# Reading a nanobody interface with FlgB

The starting design is a nanobody modelled against two helical stretches of FlgB, a rod protein of the bacterial flagellar basal body.

Target sequence: MALVGLERALDVLVMRAQVLAGNLANASTPGYLRRDVPFYEAMRTALAGQPLSRVPTRLDMTSAVRGDGNNTTPEKELAALTETSLLYRTILQLTEKGLAQLQAAITEGRRV

Starting nanobody: EVQLVESGGGLVQAGGSLRLSCVASGITISRSFIAWYRQPPGNERDWVATIILGFVYYADSVKGRFTVSRDNAKNTLYLQMNSLEPEDTATYYCWDIGLNIWGQGTLVTVSS

Here is the predicted structure of the unmutated complex.
Amino acid sequence: MALVGLERALDVLVMRAQVLAGNLANASTPGYLRRDVPFYEAMRTALAGQPLSRVPTRLDMTSAVRGDGNNTTPEKELAALTETSLLYRTILQLTEKGLAQLQAAITEGRRV
Amino acid sequence: EVQLVESGGGLVQAGGSLRLSCVASGITISRSFIAWYRQPPGNERDWVATIILGFVYYADSVKGRFTVSRDNAKNTLYLQMNSLEPEDTATYYCWDIGLNIWGQGTLVTVSS
């Protein structure tokens, strides 16, 4: 996997985490509609090394709306944050390993 | 082995301040998504704040009064609580979102 793809995936994960934390901060805001990143599509594009002009965010018009017009569910926002946090940690570790392997290959190549 | 240990709780008069600490081992706080939660006596846990890579999000009930910071050298997350009210009385927890690991909690009691 190319290091550029891992770096772009980290950007998607950070943006998603910020959006989900923002939803939590608005869990008591009347009329608030939660936002998310189109996660599968954005991650697939990023990991493939394809350019992302920016990480898209979209209103979620499909989640159940409470009596105050708010459609957040704090438990569900936290579950998505958990998923995002785990992937961020994993991708960061892969990025660090990839950088170390590239550095070793460059050093070995200089002997030729 | 991952551990989170909270400290700094105690008895304080209304209008006072306390600083809570969450010391981590087995993880790096600066690379983790960490939340502060609180559980008032006899009630469910309430979200207080979340830190994501230096971005902090707060519940409405604590905005402007509570501040999250961290010391990366000490691998420690802080919750500075100012202008405390009796409603802030609770056991405060730090939580590693991705690993679903909670600290043991530290009790804060705000007297009127």

Numbering runs sequentially along each chain, not by an antibody scheme. The binder's CDR2 loop and framework residue W47 lie along the target stretch from V14 to A25. CDR1 and CDR3 meet the stretch from L78 to E96, and binder F33 spans both. Salt bridges join binder R31 to target E96 and binder D96 to target R89.

All structures and outcomes here come from computed predictions, not measurements. Each mutant is compared with the parent sequence, meaning the best design so far.

## The loops across both helices

Binder L53 rests on target V14 and Y88, while binder G98 grazes target T82, S85 and L86. Judge the L53Y, G98M mutant: does predicted binding drop?

Yes, it drops, and the mutant cannot be placed reliably. Both substitutions add bulk, so crowding is plausible at either site.

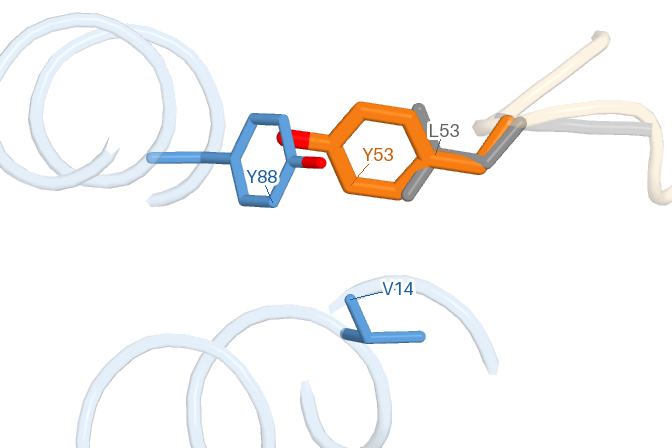
L53Y laid onto the parent's pose near target V14 and Y88, with the old side chain gray, the new one orange and target residues blue. Here and below, any dashes link polar atoms that lie close in one sampled model; the text follows the consensus of the predictions, so the two can differ.

In CDR2, Y57 lies against target Q18 and A21. Will Y57D let the binder engage the target more strongly?

No, less strongly in the prediction, which gives no dependable pose. Short, charged aspartate probably cannot cover the helix surface as the ring does.

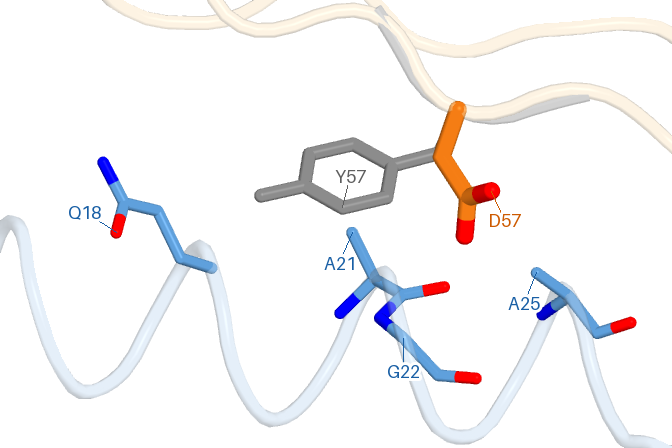
Y57D laid onto the parent's pose, with target Q18, A21, G22 and A25.

F33 in CDR1 nestles among target A17, T84, S85 and Y88. Is complex formation favoured or disfavoured by F33E?

Strongly disfavoured, as modelled. No trustworthy arrangement emerges, probably because a charge replaces a nonpolar ring where the target offers no opposite charge.

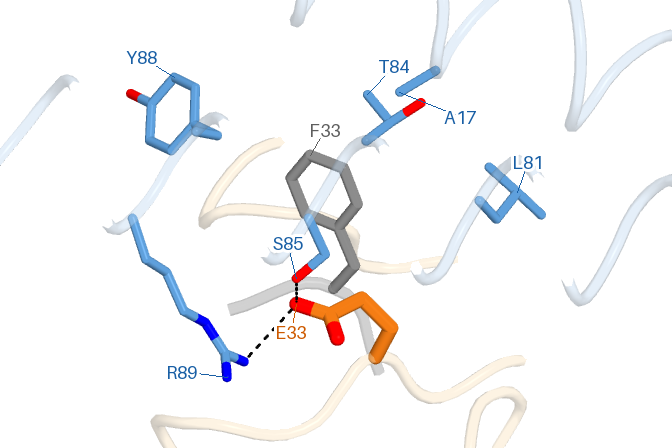
F33E with target A17, T84, S85 and Y88.

Binder S32 hydrogen-bonds to target R89, and binder Y57 covers target Q18 and A21. Does S32G with Y57R confer improved recognition?

No; predicted recognition is about the same, and the parent sequence stays. G32 only brushes target R89, while R57 lies on target A21 and A25. Arginine's long chain may supply packing that aspartate cannot. The serine hydrogen bond looks dispensable, although the substitutions could offset each other.

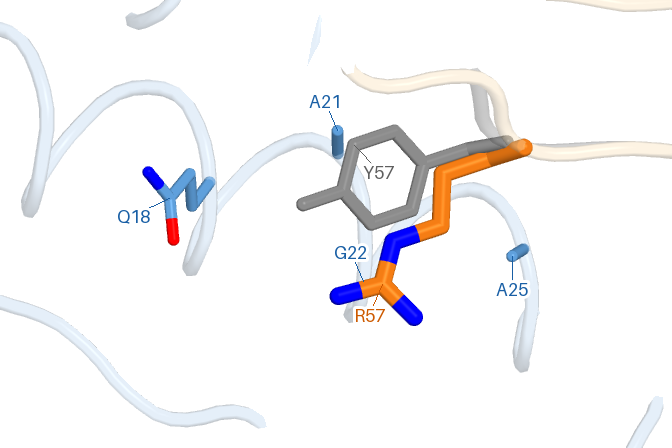
Y57R with target Q18, A21, G22 and A25.

Binder I52 touches target A17, and binder G98 sits at the edge of target T82, S85 and L86. Judge I52T with G98S: does binding drop?

Yes, it is predicted to drop, and the placement becomes uncertain. Threonine may weaken a nonpolar contact, or position 98 may need glycine's small size and flexibility. Neither is tested alone.

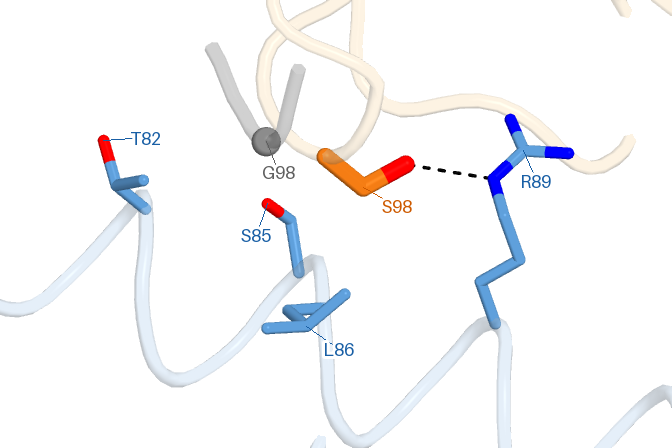
G98S with target T82, S85, L86 and R89.

## CDR2 beside target Q18

The ring of binder F55 leans on target Q18. Will F55K let the binder engage more strongly?

Yes, far more strongly by prediction, and F55K enters the parent sequence. K55 still meets target Q18, which binder I52 now also touches, while binder F33 loses contact with target T84. Lysine may suit this polar neighbour because its carbon chain can pack while its charged tip stays in water. These modest contact changes do not explain the size of the gain.

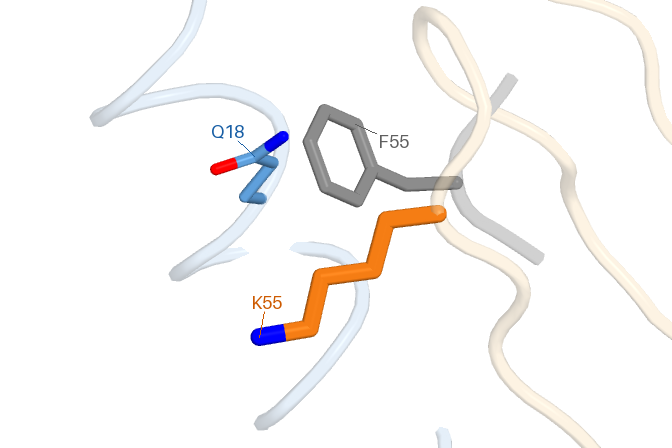
F55K with target Q18.

Binder I52 now contacts target A17 and Q18, whereas binder Y58 only skims target A25. Is complex formation favoured or disfavoured by I52V with Y58L?

Disfavoured, in the calculation. Both new residues keep the old partners, and binder F33 regains target T84, so the contacts offer no clear cause. Valine may fill its space less well, or the loop may benefit from a ring at 58.

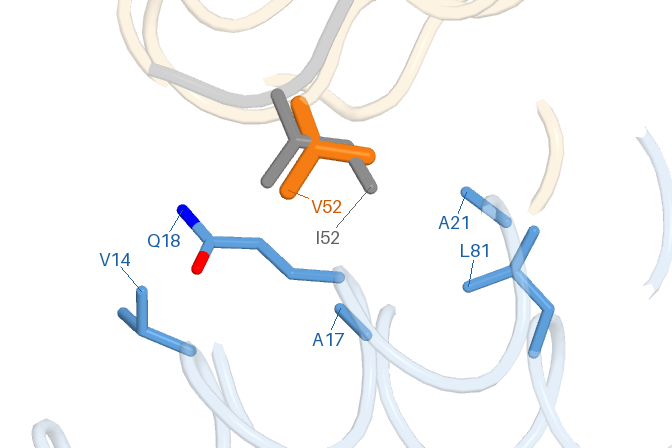
I52V with target V14, A17, Q18, A21 and L81.

## CDR1 and its neighbouring loops

T28 in CDR1 makes no lasting contact with FlgB. Does T28I confer improved recognition?

No; computed recognition is essentially unaffected, and the substitution is not kept. Isoleucine finds no stable partner either, probably because this position lies outside the interface.

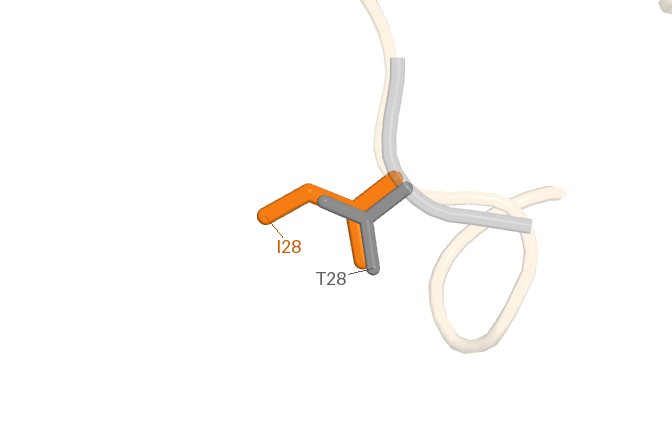
T28I, with no target residue near enough to draw.

Binder F33 fits against target A17, S85 and Y88, and L99 in CDR3 lies along target R89. Judge F33W with L99N: does binding drop?

Yes, predicted binding drops steeply, leaving no reliable pose. Tryptophan may be too large for the space between the helices, and asparagine offers less nonpolar surface than leucine. Either could be responsible.

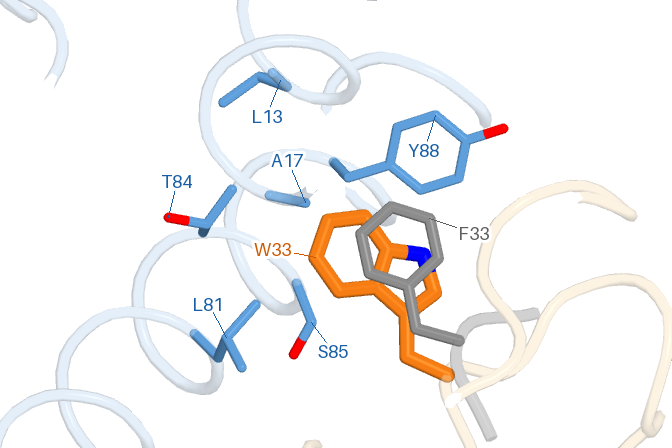
F33W with target L13, A17, S85 and Y88.

Binder L53 touches target V14 and Y88, and binder Y57 now covers target Q18, A21 and G22. Will L53W with Y57P strengthen engagement?

No, the expected engagement is far weaker, with no settled placement. Proline removes the ring and constrains the backbone, while tryptophan may crowd its neighbours. Both mutants with an aromatic residue at 53 fare poorly, but each carries a second substitution.

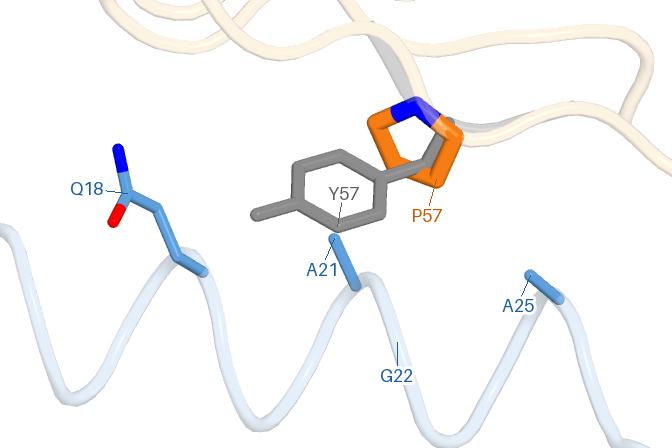
Y57P laid onto the parent's pose, with target Q18, A21, G22 and A25.

Binder I52 meets target A17 and Q18, and I97 in CDR3 rests on target L81 and T82. Is complex formation favoured or disfavoured by I52V with I97E?

Disfavoured, as predicted for the pair. V52 keeps its partners, while E97 retains target L81 but loses T82. A charge beside leucine is plausibly costly. However, I52V now appears in two poorer mutants and may contribute to both.

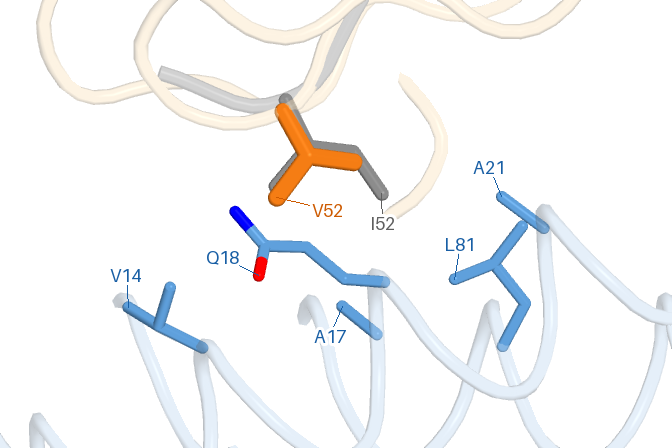
I52V beside target A17, Q18 and L81.

Return to binder F33, on target A17, S85 and Y88, and binder L99, on target R89. Does F33Y with L99M confer improved recognition?

No, modelled recognition worsens greatly, and no convincing pose appears. Even an added hydroxyl may be hard to accommodate at 33. A snug, nonpolar site would fit the results with glutamate, tryptophan and tyrosine, though only glutamate is tested alone.

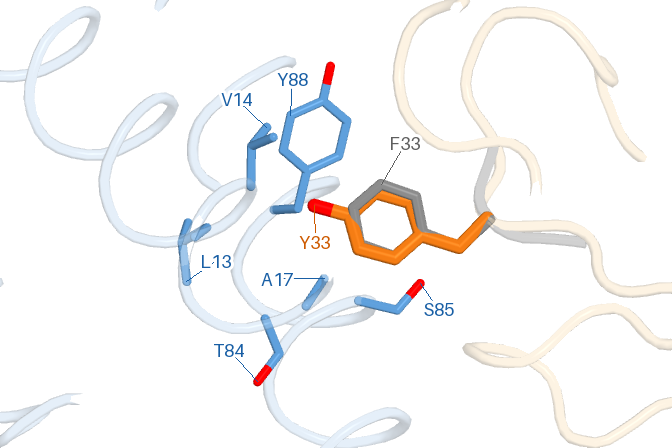
F33Y with target V14, A17, S85 and Y88.

## The edges near target A25, R89 and E96

Binder Y58 makes only glancing contact with target A25. Judge the Y58D mutant: does binding drop?

Yes, computed binding drops. D58 grazes the same alanine, so direct contacts do not account for the loss. Taken with the Y58L mutant, this suggests that the ring may support the binder's local structure.

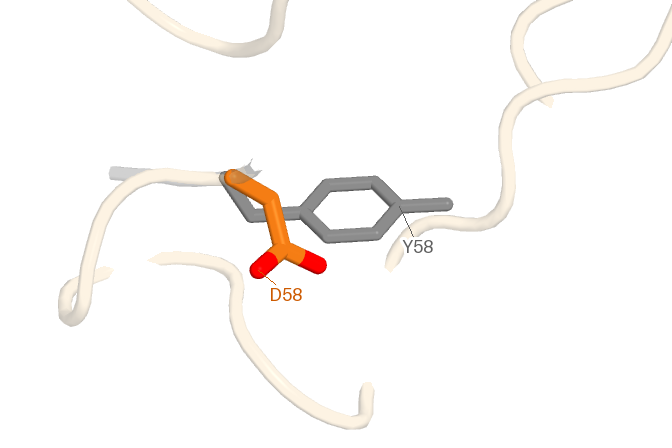
Y58D, with no target residue near enough to draw.

Binder R31 lies on target L92 and pairs with target E96, while binder Y57 covers target Q18, A21 and G22. Will R31K with Y57R let the binder engage more strongly?

No, much less strongly by prediction, and the pose is unresolved. Since Y57R was tolerated earlier, suspicion falls on R31K: lysine keeps the charge but lacks arginine's reach and broad hydrogen-bonding tip. That is an inference, because the earlier mutant also had G32 and F55.

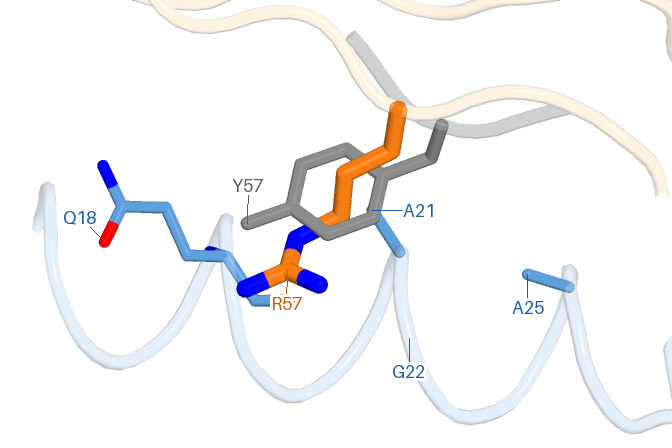
Y57R beside target Q18, A21, G22 and A25.

Binder Y58 skims target A25, and binder L99 rests against target R89. Is complex formation favoured or disfavoured by Y58F with L99V?

Favoured in the model, and both join the parent sequence. F58 and V99 keep the same partners. Elsewhere, binder F33 gains target V14 and the backbone of binder I52 hydrogen-bonds to target Q18, while binder W47 loses target L24. Phenylalanine preserves the ring that leucine and aspartate lack, and the pair may let the binder settle differently. Neither earns the credit alone.

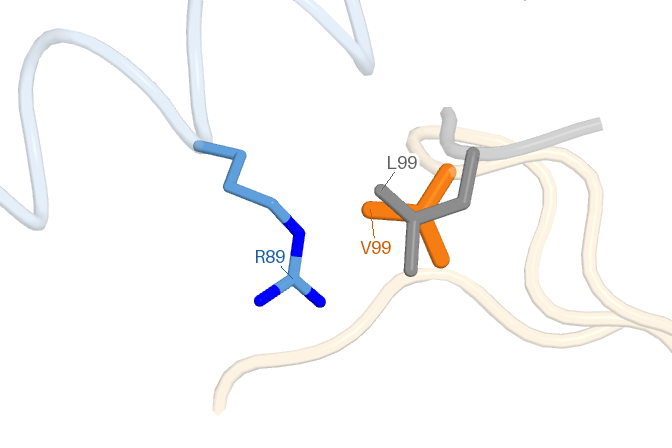
L99V with target R89.

## CDR2 from target Q18 to L81

Binder T50 touches target A21, and binder I52 contacts target A17 and Q18, with its backbone bonded to the latter. Does T50N with I52L confer improved recognition?

No, predicted recognition worsens sharply, with no credible placement. Asparagine may be too polar here, or leucine's different branching may spoil the fit. Every mutant replacing I52 fares worse, though always with another substitution alongside.

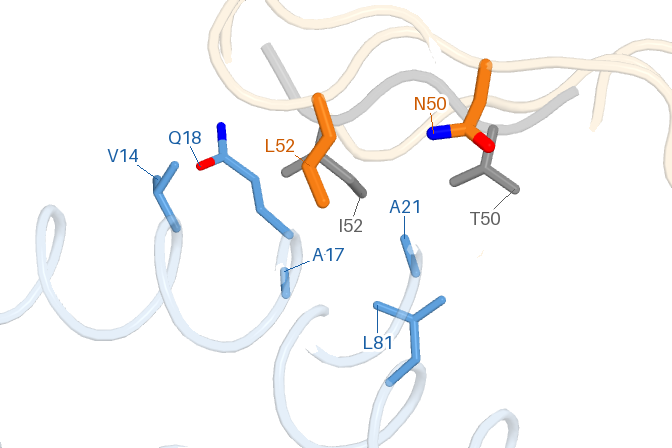
I52L and T50N laid onto the parent's pose, with target A17, Q18, A21 and L81.

Binder T50 still sits on target A21, and binder V99 on target R89. Judge T50I with V99L, which restores the original leucine: does binding drop?

No, predicted binding climbs, and both are carried forward. I50 contacts target L81 in place of A21, and L99 stays on target R89. Binder W47 regains target L24, while binder W95 and I97 lose target L78 and L81, respectively. Isoleucine plausibly suits this nonpolar patch better than threonine or asparagine, but its effect cannot be separated from the reversion.

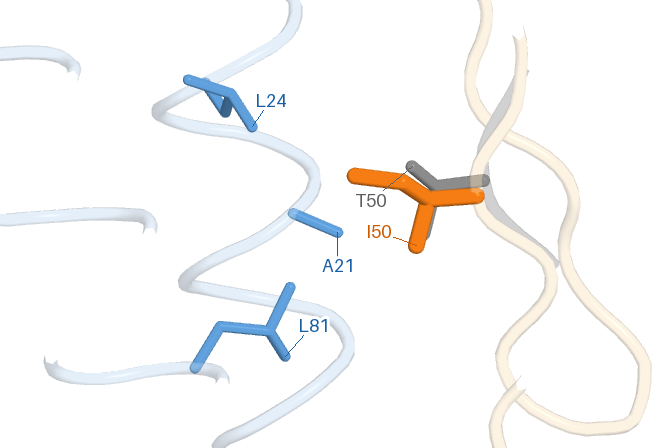
T50I with target A21, L24 and L81.

Binder K55 lies against target Q18, and binder L99 against target R89. Will K55L with L99E let the binder engage more strongly?

No, far less strongly as computed, so the parent sequence stays. The binder adopts a different pose, with L55 just brushing target M1 and E99 lacking a steady partner. Placing an acid near arginine evidently does not guarantee a salt bridge. Leucine at 55 may also forfeit the advantage that lysine has over nonpolar phenylalanine.

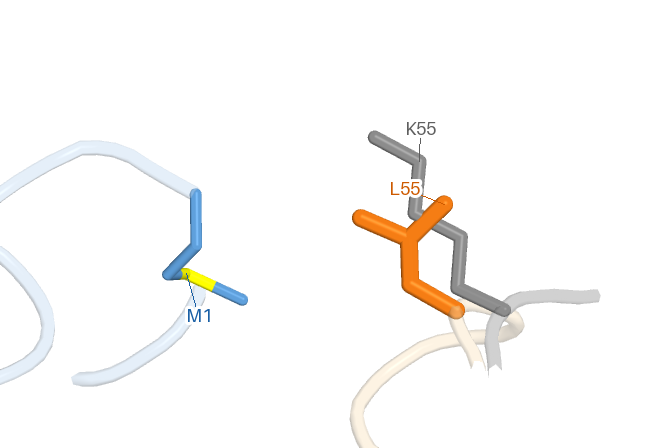
K55L with target M1, the parent binder laid onto the mutant's pose.

## The interface as a whole

The best design is the one produced by T50I with V99L. It differs from the start by T50I, F55K and Y58F, is predicted to bind far better, and has a confidently modelled interface.

Final nanobody: EVQLVESGGGLVQAGGSLRLSCVASGITISRSFIAWYRQPPGNERDWVAIIILGKVYFADSVKGRFTVSRDNAKNTLYLQMNSLEPEDTATYYCWDIGLNIWGQGTLVTVSS

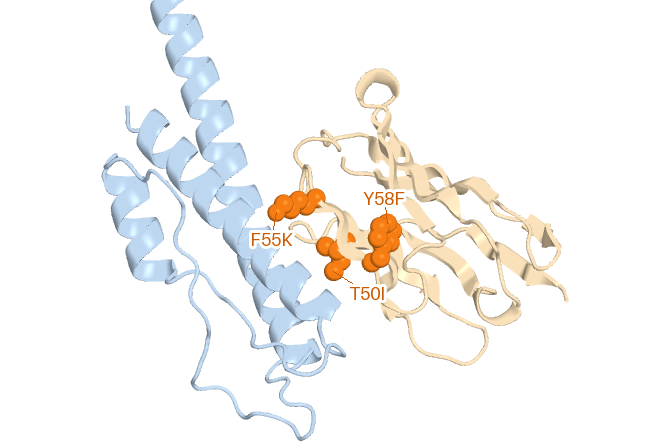
The whole final complex, with FlgB pale blue, the binder pale orange and the side chains changed by T50I, F55K and Y58F as orange spheres.

The predictions favour a closely fitted nonpolar centre. Binder F33 spans target V14, A17, S85 and Y88. Around it, binder I50 meets target L81, I52 meets target A17 and Q18, L53 meets target V14, and I97 meets target S85.

Along the first helical stretch, they favour lysine at binder position 55 beside target Q18, the only gain traced to a single substitution. Position 57 suits a large side chain: its tyrosine covers target Q18, A21, G22 and A25 and bonds to the Q18 backbone. An aromatic ring seems preferred at binder position 58. From the framework, W47 covers target L24 and A25, and K63 hydrogen-bonds to the A25 backbone.

Along the second stretch, the favoured design keeps binder R31 on target L92, paired with E96 and bonded through its own backbone to target Y88. Target R89 is held by binder D96, S32 and an aliphatic residue at 99.

The predictions argue most directly against acidic residues at binder positions 33, 57 and 58. Paired substitutions add more tentative warnings against larger rings at 33, aromatics at 53, proline at 57, asparagine at 50 or 99, glutamate at 97 or 99, and replacing R31, I52 or G98.